User: How can an antibody grip a largely helical surface where arginines sit among tyrosines and hydrophobic side chains? The target is a ferric uptake regulator family protein from Priestia koreensis.

Target: MLKTKYLTYLKEKGCNCTPQRTMILSYLNDYGDTFISLRTMMKNIKKQNPHITYRTVQRNIYLFVEIGLLTTMIINGQEGFRLNL

Starting Fv: VH: DVQLQESGPSLVKPSQTLSLTCSVTGDSITNQYWSWIRKFPGNRLEYMGYVKDDGSAIYNPSLKSRISITRDTSKNQYYLDLNSVTTEDTATYYCANEDQDYWGQGTLVTVSA VL: DIVLTQSPATLSVTPGNSVSLSCRASQSITIVLHWYQQKSHESPRLLIKFADERASGIPSRFSGSGSGTDFTLSINSVETEDFGMYFCQQSRRFPETFGGGTKLEIK

Expert: It has to accommodate positive charge while covering the nonpolar surface nearby. All structures and binding outcomes here are computed predictions, not measurements. H: and L: mark heavy and light chain residues, target residues have no prefix, and numbering is sequential along each chain.

User: The first round changes H:Lys52 to Glu, H:Glu98 to Leu and L:Thr30 to Gly. What happens?

Expert: H:Lys52 has no steady contact, H:Glu98 in CDR-H3 pairs with Arg59 and hydrogen-bonds to Thr53 and Thr56, and L:Thr30 hydrogen-bonds to Tyr62. Predicted binding is far weaker, with no reliable pose. Losing the Arg59 salt bridge may contribute.

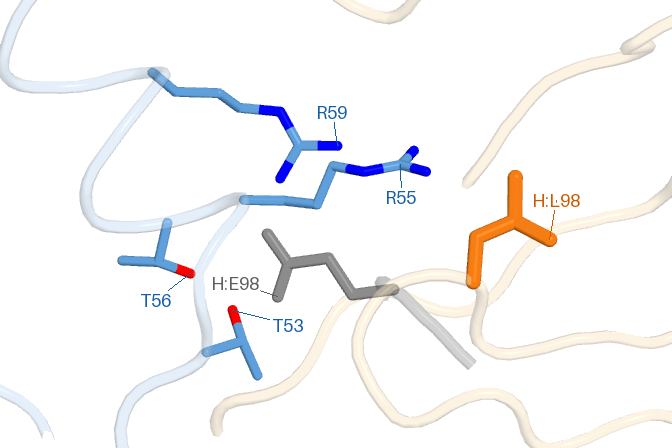
H:Glu98 to Leu, overlaid on the earlier pose, with the old side chain gray, the new orange, and target Thr53, Arg55, Thr56 and Arg59 blue. Here and below, any dashes link polar atoms that lie close in one sampled model; only those that persist from model to model count as bonds in the text.

User: What about H:Gln100 to Leu, L:Phe50 to Tyr and L:Arg92 to Gly?

Expert: H:Gln100 grazes Arg55, L:Phe50 lies against Met42 and Tyr54, and L:Arg92 against Tyr62. The set is expected to hurt badly. No dependable pose emerges, so contacts cannot identify the cause.

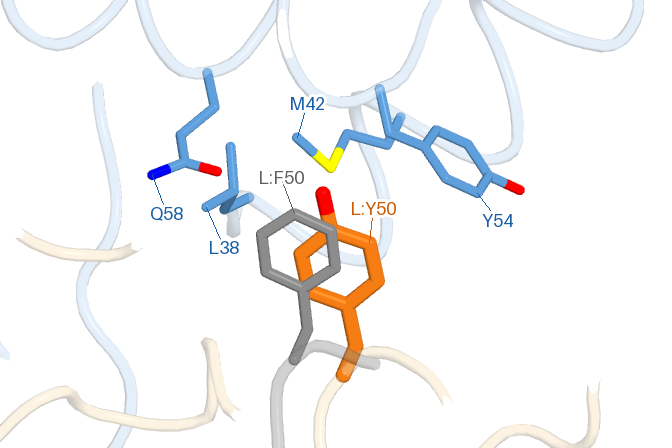
L:Phe50 to Tyr beside Met42, Tyr54 and Gln58.

User: And L:Asp52 to Glu with L:Glu53 to Leu?

Expert: In CDR-L2, L:Asp52 forms a salt bridge with Arg39, while L:Glu53 only brushes Arg39 and Tyr54. Predicted binding is improved, and this becomes the working design. L:Glu52 keeps the bridge and adds packing, and L:Leu53 meets Met42 and Lys43. The pair probably covers more nonpolar surface without sacrificing the charge pairing.

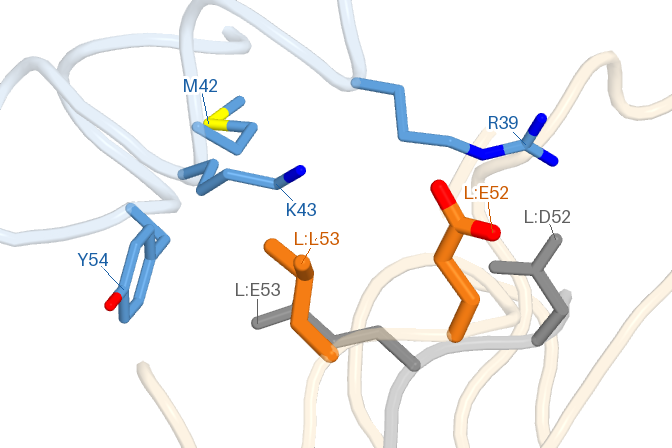
L:Asp52 to Glu and L:Glu53 to Leu near Arg39, Met42 and Lys43.

User: How does L:Leu53 to Val compare?

Expert: The leucine rests on Met42 and Lys43. Valine is inferior by the score, so leucine stays. The shorter side chain only skims Arg39, suggesting that reaching the hydrophobic patch matters.

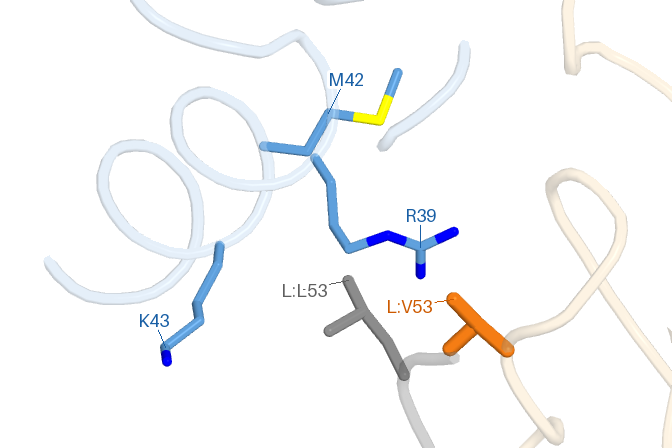
L:Leu53 to Val near Arg39, Met42 and Lys43.

User: Suppose we change H:Tyr33 to Met, H:Glu98 to Ala and L:Ser91 to Arg?

Expert: H:Tyr33 packs against Arg59, H:Glu98 pairs with it, and the L:Ser91 backbone hydrogen-bonds to Gln58. Predicted binding is sharply reduced, and the pose is uncertain. Removing an acid while adding a cation plausibly clashes with this basic surface.

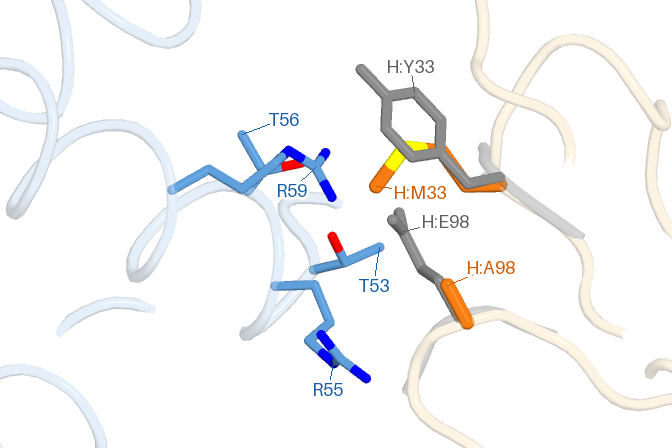
H:Glu98 to Ala and H:Tyr33 to Met on the earlier pose, near Thr53 and Arg59.

User: What of L:Ile31 to Phe and L:Phe50 to Val?

Expert: L:Ile31 touches Leu38 and Arg39, and L:Phe50 covers Met42 and Tyr54. This is predicted to diminish binding greatly, leaving no trustworthy pose. Both remain hydrophobic, so shape may be the problem.

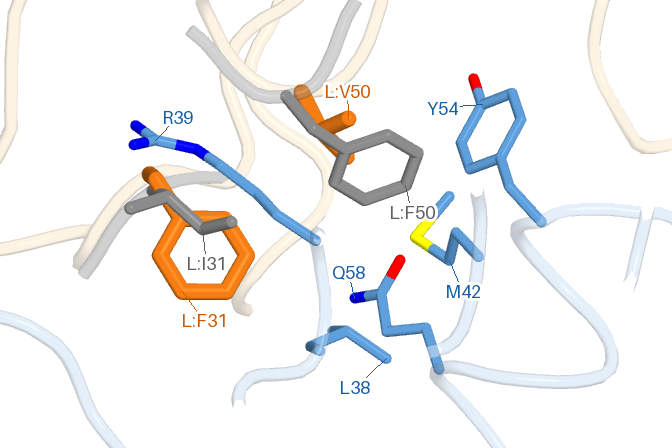
L:Ile31 to Phe and L:Phe50 to Val around Leu38, Arg39, Met42 and Tyr54.

User: And L:Leu53 to Asp with L:Glu96 to Asn?

Expert: L:Leu53 contacts Met42 and Lys43, and L:Glu96 in CDR-L3 pairs with Arg55. Predicted binding is much weaker. L:Asp53 gains a salt bridge to Arg39, but L:Asn96 hardly reaches Arg55. The new bridge apparently cannot repay the lost packing and Arg55 pairing.

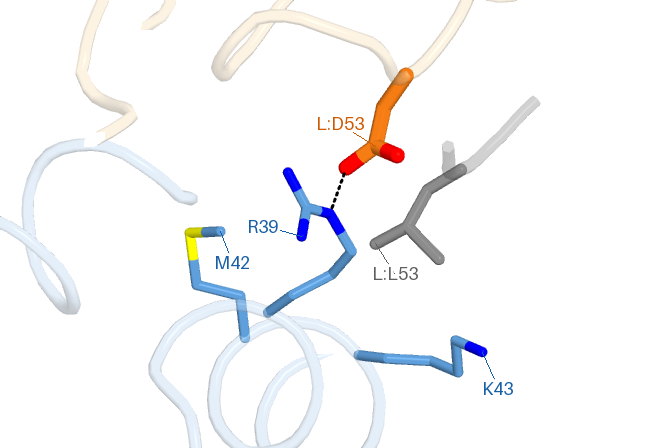
L:Leu53 to Asp near Arg39, Met42 and Lys43.

User: How do H:Tyr33 to Asp and L:Ser91 to Trp fare?

Expert: The tyrosine leans on Arg59, and the serine backbone bonds to Gln58. The substitutions are expected to hurt. H:Asp33 pairs with Arg59, and L:Trp91 packs against Arg55 while keeping the backbone bond. H:Glu98 loses its backbone bond to Arg55, but the contacts do not clearly explain the decline.

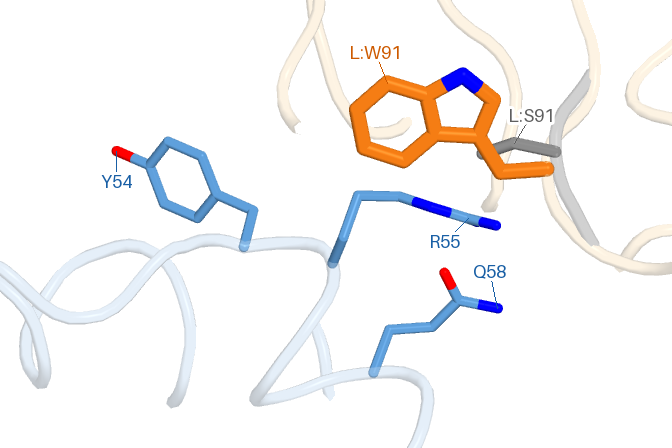
L:Ser91 to Trp beside Tyr54, Arg55 and Gln58.

User: What about H:Asp99 to Ser, H:Gln100 to Asp and L:Ile31 to Val?

Expert: H:Asp99 hydrogen-bonds to the backbone of Tyr54 and Arg55, H:Gln100 grazes Arg55, and L:Ile31 contacts Leu38 and Arg39. The variant is far inferior by the score. H:Asp100 pairs with Arg55, but H:Ser99 lacks the bond to its backbone, L:Val31 misses Leu38, and H:Lys52 approaches the like-charged Arg21. These costs probably outweigh the added bridge.

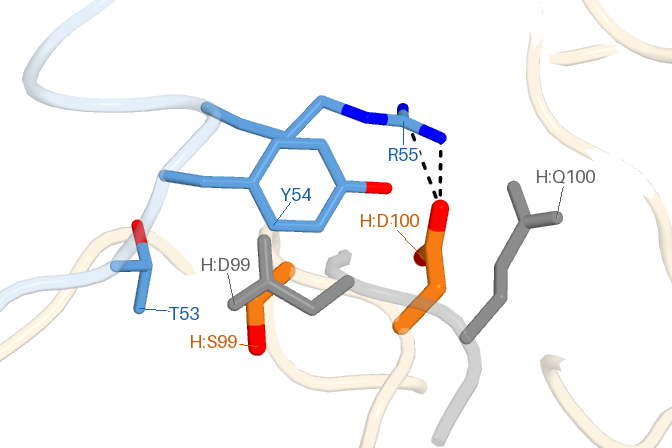
H:Asp99 to Ser and H:Gln100 to Asp near Thr53, Tyr54 and Arg55.

User: And H:Glu98 to Asp alone?

Expert: The glutamate bonds to Thr53, contacts Arg55 and pairs with Arg59. Shortening it is predicted to boost binding, and it joins the working design. Aspartate keeps those partners, while L:His34 and L:Tyr36 now engage Arg55. The shorter acid may let Arg55 settle closer to the light chain.

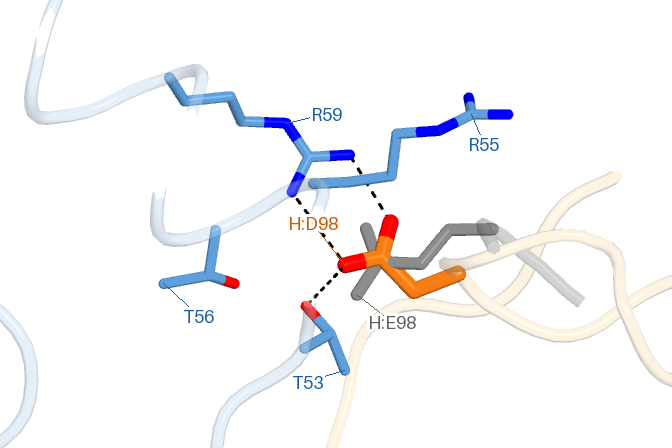
H:Glu98 to Asp among Thr53, Arg55, Thr56 and Arg59.

User: Take L:Ile31 to Asn, L:Glu52 to Asp and L:Ser91 to Thr.

Expert: L:Ile31 contacts Leu38 and Arg39, L:Glu52 packs and pairs with Arg39, and L:Ser91 touches Arg55 and bonds twice to Gln58. Predicted binding is reduced. L:Asn31 shifts to Gln78, L:Asp52 keeps only the bridge, and L:Thr91 loses its side-chain bond to Gln58. Thinner packing around Leu38 and Arg39 is one likely cost.

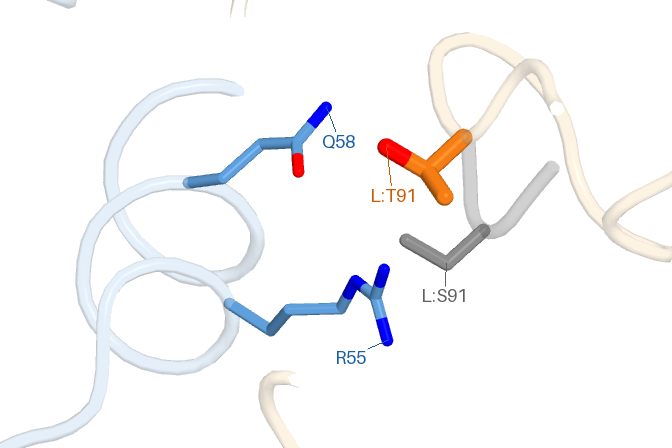
L:Ser91 to Thr beside Arg55 and Gln58.

User: What comes of H:Gln100 to Glu, L:Thr30 to Ser and L:Glu96 to Tyr?

Expert: H:Gln100 scarcely contacts Arg55, L:Thr30 bonds to Tyr62, and L:Glu96 pairs with Arg55. Predicted binding is stronger, and all three enter the working design. H:Glu100 takes over the Arg55 salt bridge, L:Tyr96 hydrogen-bonds to Arg59, and L:Ser30 bonds to both Tyr62 and Glu79. The set seems to add polar contacts while keeping Arg55 paired, though no substitution can be credited alone.

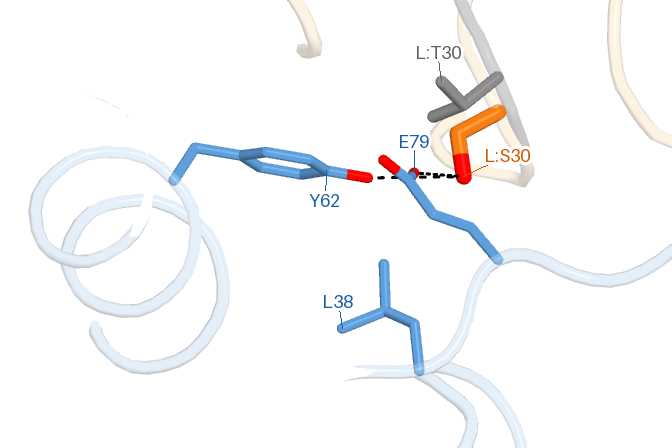
L:Thr30 to Ser near Leu38, Tyr62 and Glu79.

User: How about H:Tyr33 to Trp and H:Asp98 to Tyr?

Expert: Both original residues meet Arg59, one by packing and one by charge. The pair is expected to hurt severely, and the model finds no convincing pose. Added bulk and the missing acid could both contribute.

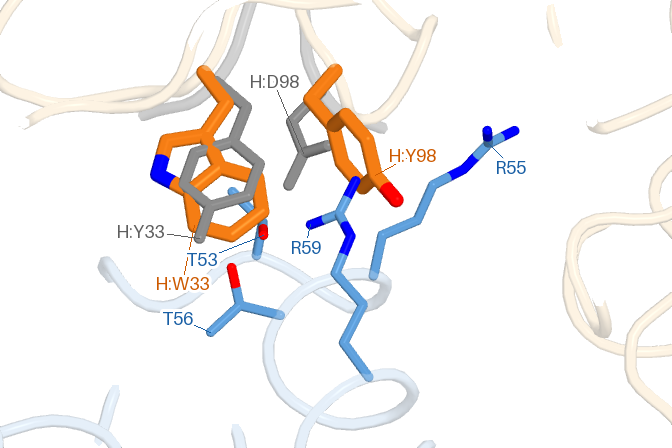
H:Asp98 to Tyr and H:Tyr33 to Trp on the earlier pose, near Thr53 and Arg59.

User: And H:Tyr33 to Ser with L:Tyr96 to Arg?

Expert: H:Tyr33 lies against Arg59, and L:Tyr96 hydrogen-bonds to it. Predicted binding is greatly reduced, without a settled pose. An arginine near Arg55 and Arg59 would probably be repelled, and serine offers little packing.

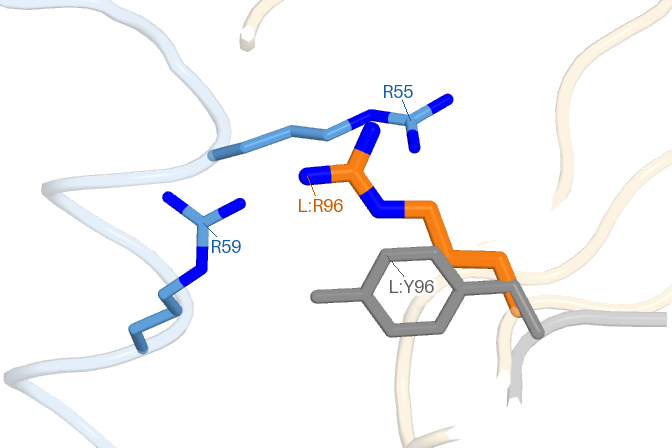
L:Tyr96 to Arg on the earlier pose, beside Arg55 and Arg59.

User: What about H:Tyr33 to Arg, H:Asp98 to Arg and L:Glu52 to Gln?

Expert: H:Tyr33 and H:Asp98 engage Arg59, while L:Glu52 pairs with Arg39. These changes are predicted to diminish binding drastically, with no credible pose. Two salt-bridging acids disappear and two cations arrive, making repulsion a likely cause.

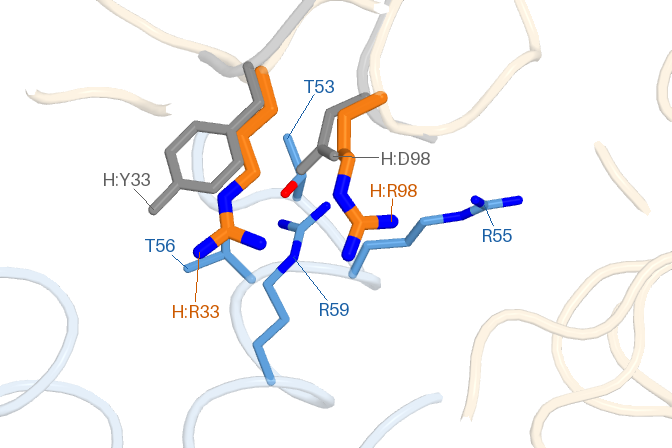
H:Asp98 to Arg and H:Tyr33 to Arg on the earlier pose, near Arg55 and Arg59.

User: And L:Ser91 to Thr with L:Arg92 to Lys?

Expert: L:Ser91 contacts Arg55 and Gln58, and L:Arg92 rests on Tyr62. Predicted binding is weaker. Both replacements keep those partners, and threonine adds a bond to Gln58. However, L:Tyr96 loses its bond to Arg59, which may explain the drop.

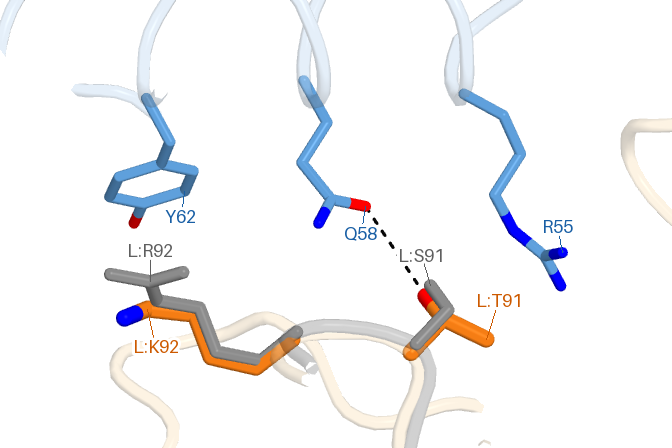
L:Ser91 to Thr and L:Arg92 to Lys near Arg55, Gln58 and Tyr62.

User: What does H:Tyr33 to His do?

Expert: The tyrosine packs against Arg59. Predicted binding is essentially unchanged, and the working design keeps tyrosine. Histidine makes only glancing contact with Arg59, suggesting that this packing is not crucial.

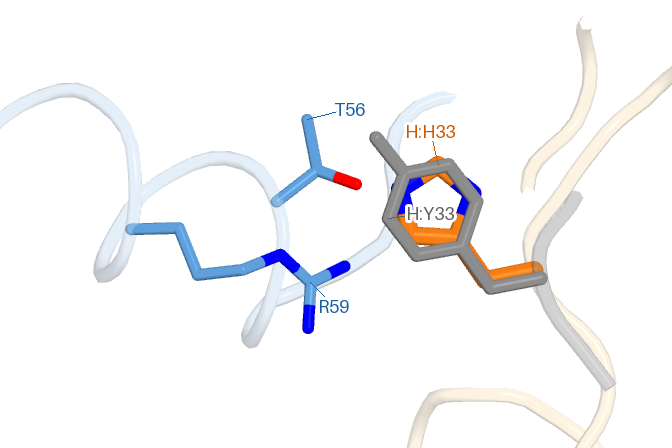
H:Tyr33 to His near Thr56 and Arg59.

User: Which design is best overall, and what does this target want?

Expert: The design from round twelve has far stronger predicted binding than the start, with a confidently modelled interface. Its new residues are H:Asp98, H:Glu100, L:Ser30, L:Glu52, L:Leu53 and L:Tyr96.

Final Fv: VH: DVQLQESGPSLVKPSQTLSLTCSVTGDSITNQYWSWIRKFPGNRLEYMGYVKDDGSAIYNPSLKSRISITRDTSKNQYYLDLNSVTTEDTATYYCANDDEDYWGQGTLVTVSA VL: DIVLTQSPATLSVTPGNSVSLSCRASQSISIVLHWYQQKSHESPRLLIKFAELRASGIPSRFSGSGSGTDFTLSINSVETEDFGMYFCQQSRRFPYTFGGGTKLEIK

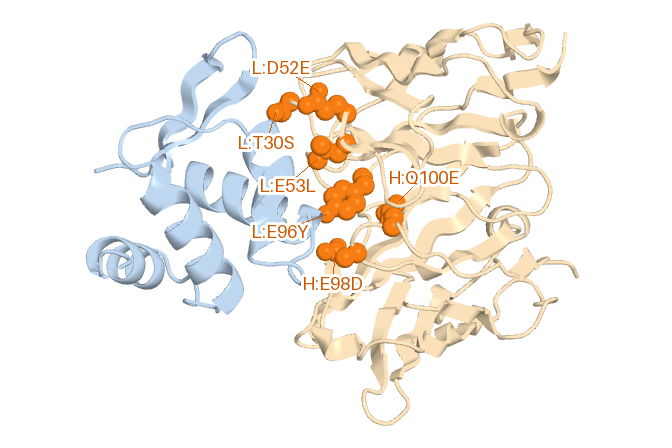
The final complex, with the target pale blue, the binder pale orange and the changed side chains as orange spheres.

The predictions favor an acid for each of three arginines: H:Asp98 for Arg59, where it beats glutamate, H:Glu100 for Arg55, and L:Glu52 for Arg39. They favor hydrophobic side chains of suitable reach, with L:Ile31 on Leu38, L:Phe50 on Met42 and Tyr54, and L:Leu53 on Met42. Hydrogen bonds complete the interface, from H:Asp99 to the target backbone, L:Ser91 to Gln58, L:Tyr96 to Arg59, and L:Ser30 to Tyr62 and Glu79.

Although most of the evidence comes from combined substitutions, the predictions argue against removing the acid at H:98, placing cations near Arg55 and Arg59, shortening L:Leu53, or giving up established contacts merely to gain another salt bridge.